# Tuning a minibinder against a bacterial DUF309 protein

The target is a bacterial DUF309 domain-containing protein.

Target sequence: MPEVRKKQLVRKQITVPGNLLRACEEFNSGRFFECHESLEEVWQEERGPVRDLYKGLIQVAAAFVHLSRGNYIGAERLCRTALGYLAPYRLEGALGFDIERICRDTEDAYARTRALGPERIREFDISRRPFYAFDPARLAAEAIRWRAWGFDEAGSPETRTITVAE

Starting minibinder: MKKKSKESNKEYKELMKKALAKVKKRIKRRAKTMSEKDRERMEKEMEKLFKKNPDKIINVNEDNYFDIRDDFMDEVHDIFSEFDEEDD

The two are predicted to dock like this:
Amino acid sequence: MPEVRKKQLVRKQITVPGNLLRACEEFNSGRFFECHESLEEVWQEERGPVRDLYKGLIQVAAAFVHLSRGNYIGAERLCRTALGYLAPYRLEGALGFDIERICRDTEDAYARTRALGPERIREFDISRRPFYAFDPARLAAEAIRWRAWGFDEAGSPETRTITVAE
Amino acid sequence: MKKKSKESNKEYKELMKKALAKVKKRIKRRAKTMSEKDRERMEKEMEKLFKKNPDKIINVNEDNYFDIRDDFMDEVHDIFSEFDEEDD
């Protein structure tokens, strides 16, 4: 029976927008409004092929603001439009995100929103939501789609050191 | 209720004011990297944008904040993009 060798951890320096990292932390902590605001800062500076990815992530965050406040109409619409913006990224992923998983979790939220309807939207379980996180292995595999990132203070990125398995 | 709705609208108006102040900072920062001719043209386009939507921006509320904010930021982006070297 072949043995799988343990992967060796290697430190790599990968430049990512600091507000993107902040937005992930904010979303995963249930601070959806703050996540929207942080992603807006990244989205405003993005001119490349991932601009619509950010818009999709922004709209998921905004949908969850509406859900947290019992606003059916905003939540239903933004879940639907967010999925439209994210759709091109589902197959290959983007920026180290598992976009297929984010889309499935957003589809689940959309279905639950509609099943509850406007009268019962306040029963929505906010703890069942997408998870926003980089996967460094996926980011490294997608390098050719992401080479345009590296803003100074005018563009507002921060550099992070990420440990990846090889 | 009426009092709660009014305080919520005030909160969103303040958030929008902060966003606009950040845009004005970005305009100044971008202007420093441009020729005088491009700077003047860009600033005129930004002035038109701010004049076109004053009541929409001032009248944001809980229901329309995300739409108004994001549409405005798309328009700001479109203006900045006119002055990118690769986008001429």

Every structure here is modelled, and every verdict on binding is a prediction from those models rather than a measurement.

## Helix 4 and the target's W43, R51 and K55

Round 1 makes D74L, and its modelled interface is likely far worse than that of the parent sequence, the best design so far. The binder's D74, on helix 4, rests against target W43 and forms salt bridges with target R51 and K55. Leucine cannot pair with either charge, which may be why the variant finds no reliable placement. The parent stays.

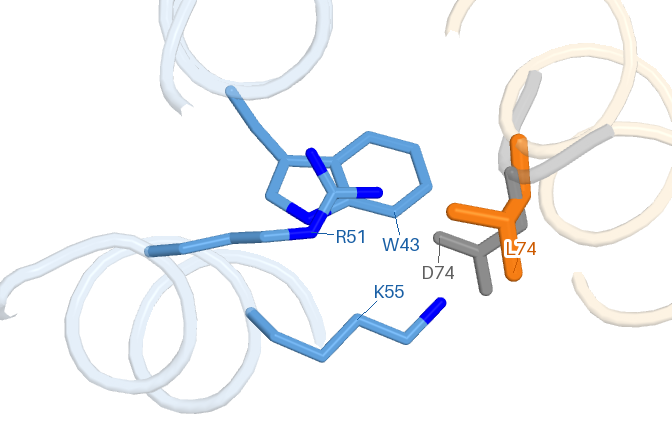
D74L beside target W43, R51 and K55, with the old side chain gray, the new one orange and target residues blue. Only one of the repeated predictions is pictured each time, with dashes for its possible hydrogen bonds; the text goes by what most predictions agree on, which may be fewer bonds.

## The face around target F33

Round 2 tries Y12F+F66K+H77R, and the predicted effect on binding is strongly detrimental. In the parent, binder Y12 touches target F33 and hydrogen-bonds to target R69, while binder H77 lies against target R47 and R51. Binder F66 nestles among target F33, H36, A62, V65 and H66, a largely nonpolar patch that probably suits lysine poorly. The variant has no dependable pose, so blame cannot be assigned, and it is dropped.

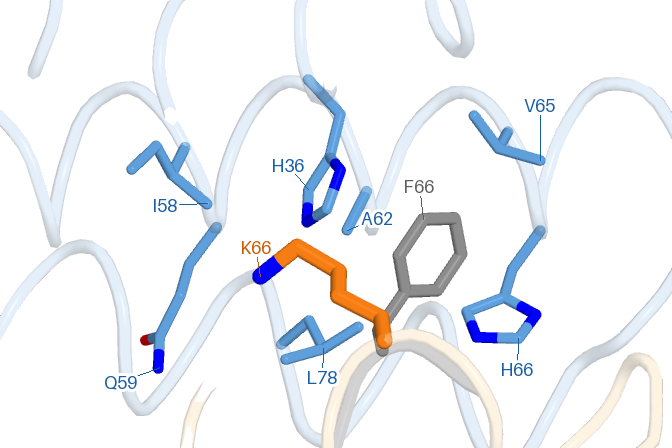
F66K laid onto the parent's pose, with target H36, I58, Q59, A62, V65, H66 and L78.

In round 3, R29K+Y65R+D74F sharply lowers predicted binding. Binder R29 has no stable contact to lose, but Y65 leans on target F33 and hydrogen-bonds to target E37. Position 74 again loses its charge, and again the model cannot settle on a pose. Given round 1, that loss could be enough, though the other mutations may contribute. None is kept.

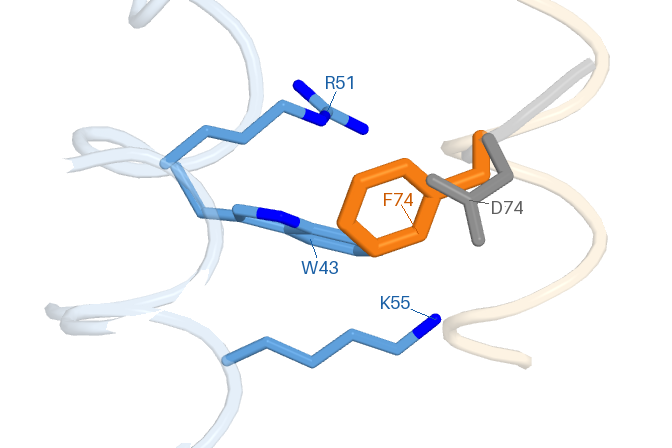
D74F laid onto the parent's pose, with target W43, R51 and K55.

## The middle of helix 4 and target E40

Round 4 brings Y12P+D63G+R69A, whose computed interface is likely much poorer than the parent's. Alanine gives up the salt bridges from binder R69 to target E37 and E40. Glycine loses the loop's hydrogen bond to target N71 and only grazes target H66. Proline holds no lasting contact and may distort helix 1. The whole pose shifts, with no single cause identifiable, and the set is discarded.

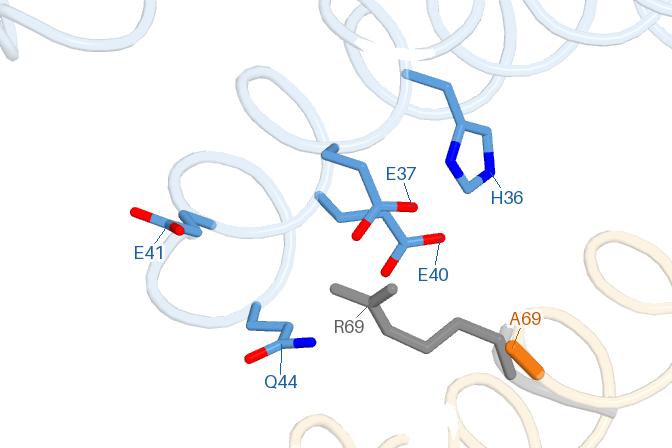
Binder R69A with target H36, E37, E40, E41 and Q44.

In round 5, the expected effect of M73K+H77Y on binding is detrimental. Binder M73 lies across target W43 and Q44; lysine keeps W43 and gains a salt bridge to target E40. Tyrosine at 77 still touches target R51 but loses the hydrogen bond to it and the contact with target R47. Packing also lapses between binder F66 and target H66, and between binder D84 and target R47. The new charge pair apparently cannot cover these losses, so the parent stands.

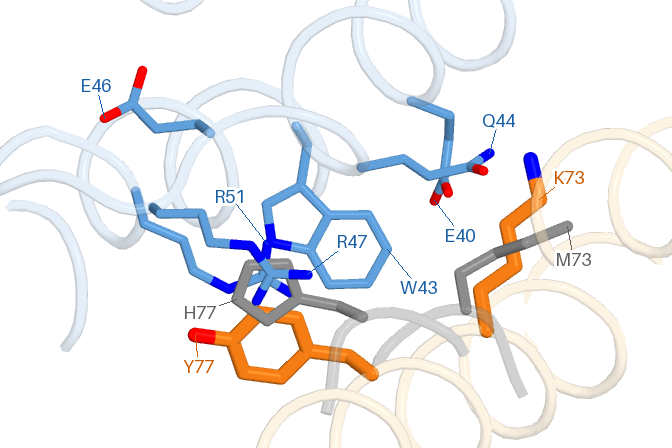
M73K+H77Y with target E40, W43, Q44, E46, R47 and R51.

In round 6, D70L raises predicted binding. Binder D70 hydrogen-bonds to target H36 and touches W43, but it also holds a negative charge close to target E40. Leucine fits against target E40, W43, I58 and Q59. Relieving the repulsion and adding nonpolar contact probably outweigh losing that hydrogen bond and the salt bridge from binder R69 to target E37. D70L enters the parent sequence.

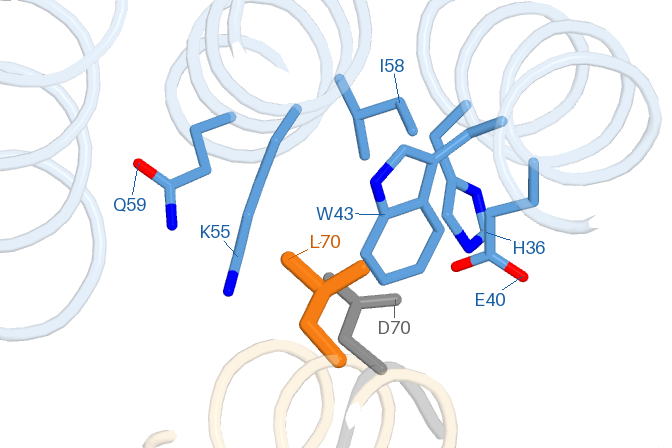
D70L with target H36, E40, W43, K55, I58 and Q59.

## Helix 1 at target R47, and the loop at target N71

Round 7 makes R30K, and the modelled interface is likely on a par with the parent's. Binder R30, on helix 1, sits near the positive charge of target R47. Lysine is positive too, so any repulsion presumably remains. The parent keeps R30.

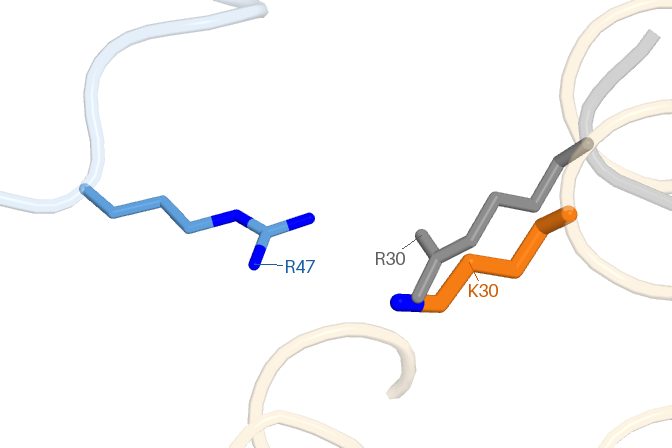
R30K beside target R47.

In round 8, the predicted effect of D63N on binding is neutral. Either residue in this binder loop hydrogen-bonds to target N71 and makes a backbone hydrogen bond with target R77. The negative charge therefore seems dispensable here. The parent retains D63.

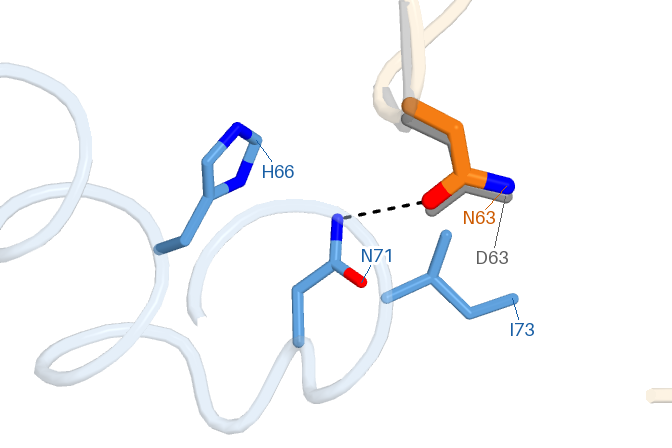
D63N with target H66, N71 and I73.

## Helix 4 between target H36 and A62

In round 9, F66T+M73Q greatly lowers computed binding. Binder F66 reaches target F33, H36, A62, V65, H66 and L78, whereas the small threonine reaches only H36 and A62. Glutamine at 73 touches target W43, as methionine does. New contacts elsewhere, including a salt bridge from binder R29 to target E45, do not rescue the variant. Losing the aromatic ring is the likelier cause, though it is not tested alone. Both mutations are dropped.

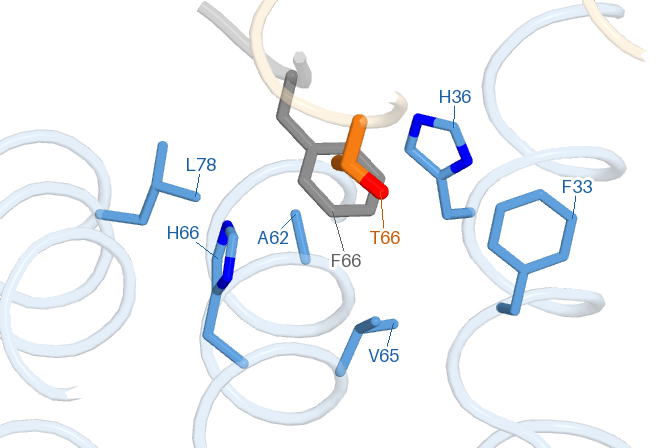
F66T with target F33, H36, A62, V65, H66 and L78.

Round 10 tries R69L+L70W, and its modelled interface is likely better than the parent's. Tryptophan keeps leucine's contacts with target W43, I58 and Q59, extends to K55, A62 and L78, and hydrogen-bonds to target E40. Its broad ring and NH group appear well matched to a nonpolar pocket bordered by an acid. Binder L69 gives up the salt bridge to E40 and only brushes the target. Meanwhile, binder E11, K22 and R26 gain salt bridges to target R69, E37 and E41, respectively. Both mutations carry forward, their shares of the gain unresolved by this round.

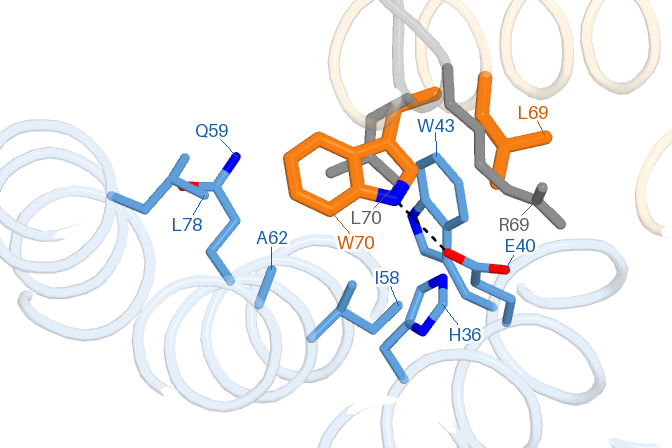
R69L+L70W with target H36, E40, W43, I58, Q59, A62 and L78.

## Helix 4 from target W43 to R47

In round 11, the expected effect of H77Y+D88Q on binding is neutral. Tyrosine keeps the packing of binder H77 against target R47 and R51, adds target Q44, and trades a hydrogen bond to R51 for one to the backbone of target E46. Binder D84 loses its packing against R47, and position 88 has no lasting contact either way. The changes seem to cancel, and the parent is unchanged. This hints that M73K was the costlier mutation in round 5, although the parent differed then.

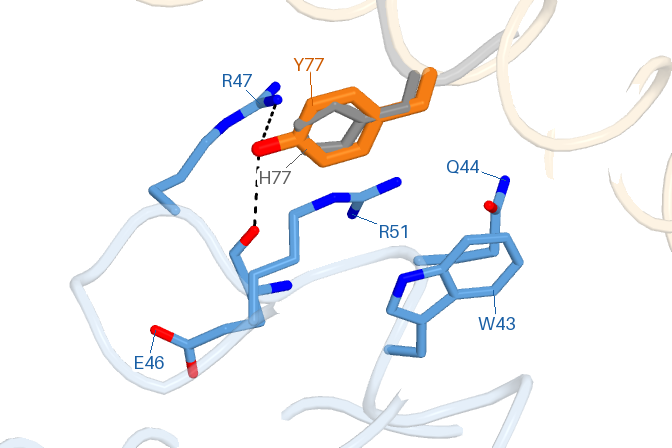
H77Y with target W43, Q44, E46, R47 and R51.

In round 12, W70L lowers predicted binding. Leucine touches only target W43 and I58 and cannot hydrogen-bond to target E40. The salt bridge from binder K22 to target E37 also goes, as does the backbone hydrogen bond between binder M73 and target Q44. Because binder L69 is unchanged, this round isolates the benefit of tryptophan, which probably fills the pocket more completely. W70 stays.

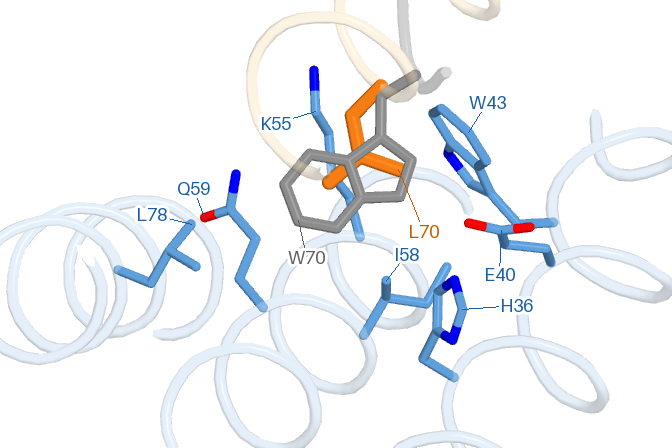
W70L with target H36, E40, W43, K55, I58, Q59 and L78.

Round 13 makes E11R+L69A+F80E, with a computed interface likely equal to the parent's. Arginine at binder position 11 turns a salt bridge with target R69 into a meeting of like charges. Glutamate at 80 replaces faint contacts with a salt bridge to target R47, and alanine at 69 has little contact to lose. Gain and loss may offset each other, or each may be small. None of the mutations is adopted.

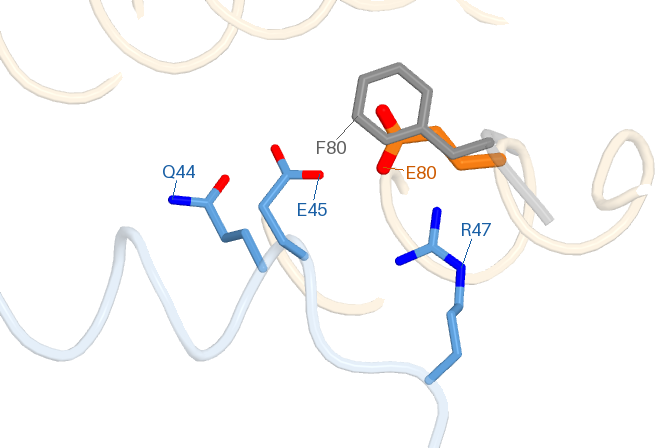
F80E with target Q44, E45 and R47.

## The start of helix 1 and target R69

In round 14, the predicted effect of K4R+Y12F+S81V on binding is favorable. Binder Y12 hydrogen-bonds to target R69, while phenylalanine lies against that arginine instead. Binder R4 now skims target N71, and V81, like the serine before it, hardly reaches target R47. Binder R26, R29 and E62 gain packing against target E41, G155 and R69, respectively, while D84 loses its packing against R47. A closer fit along helix 1 is a plausible explanation, but no mutation can be credited alone. All three join the parent sequence.

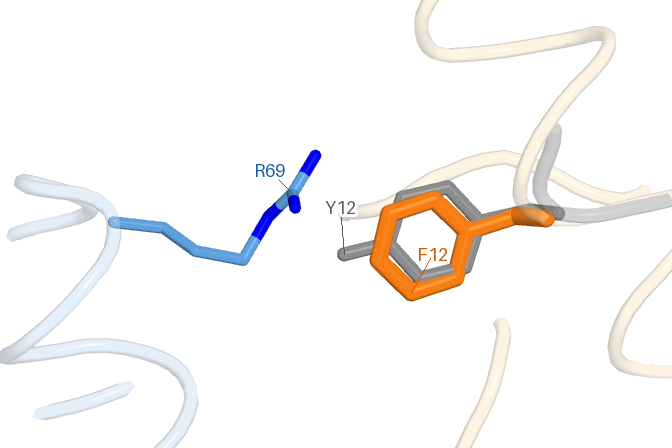
Y12F beside target R69.

In round 15, E11I keeps modelled binding steady. Isoleucine loses the salt bridge from binder E11 to target R69 and finds no stable partner. Binder S8 picks up a hydrogen bond to that arginine, which may compensate. Elsewhere, binder D84 regains packing against target R47 and binder R29 loses it against target G155. Together with round 13, this suggests the bridge is optional. The parent keeps E11.

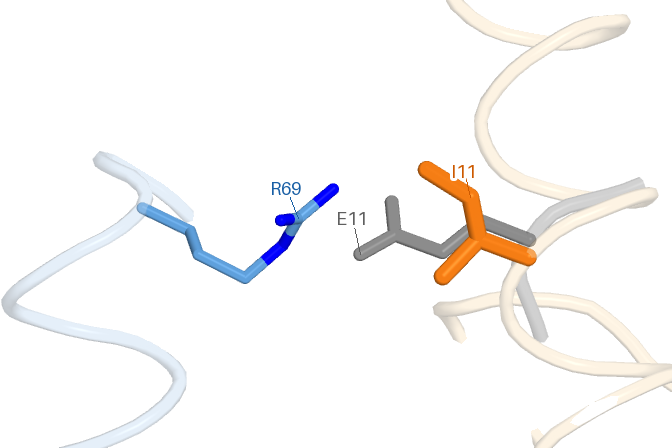
E11I beside target R69.

## The whole interface

The best design is the one from round 14. It carries K4R+Y12F+R69L+D70W+S81V, has a confidently modelled interface, and is predicted to bind far better than the starting minibinder.

Final sequence: MKKRSKESNKEFKELMKKALAKVKKRIKRRAKTMSEKDRERMEKEMEKLFKKNPDKIINVNEDNYFDILWDFMDEVHDIFVEFDEEDD

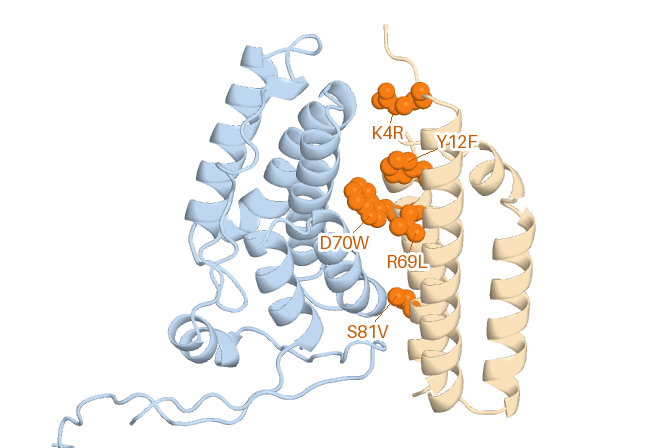
The final complex, with the target pale blue, the binder pale orange and side chains that differ from the start as orange spheres.

The predictions favor a binder anchored by large aromatic side chains on helix 4. Phenylalanine at 66 covers the target patch formed by F33, H36, A62, V65 and H66. Tryptophan at 70 fills the pocket lined by target W43, I58, Q59 and L78 while hydrogen-bonding to E40; there it beats leucine, which beats aspartate. One turn along, position 74 favors aspartate, paired with target R51.

Around this core, the models support methionine at 73 against target W43 and Q44, and histidine or tyrosine at 77 against target R47 and R51. Helix 1 adds F12 against target R69, L15 against target F33, and the positive K22 and R26 opposite target E37 and E41. Binder positions 11, 69 and 80 appear more forgiving, and 30 and 63 accept conservative swaps.

The predictions argue against an acid at binder position 70 and a nonpolar residue at 74. With less certainty, because these came alongside other mutations, they also disfavor a small or charged residue at 66, lysine at 73 and proline at 12.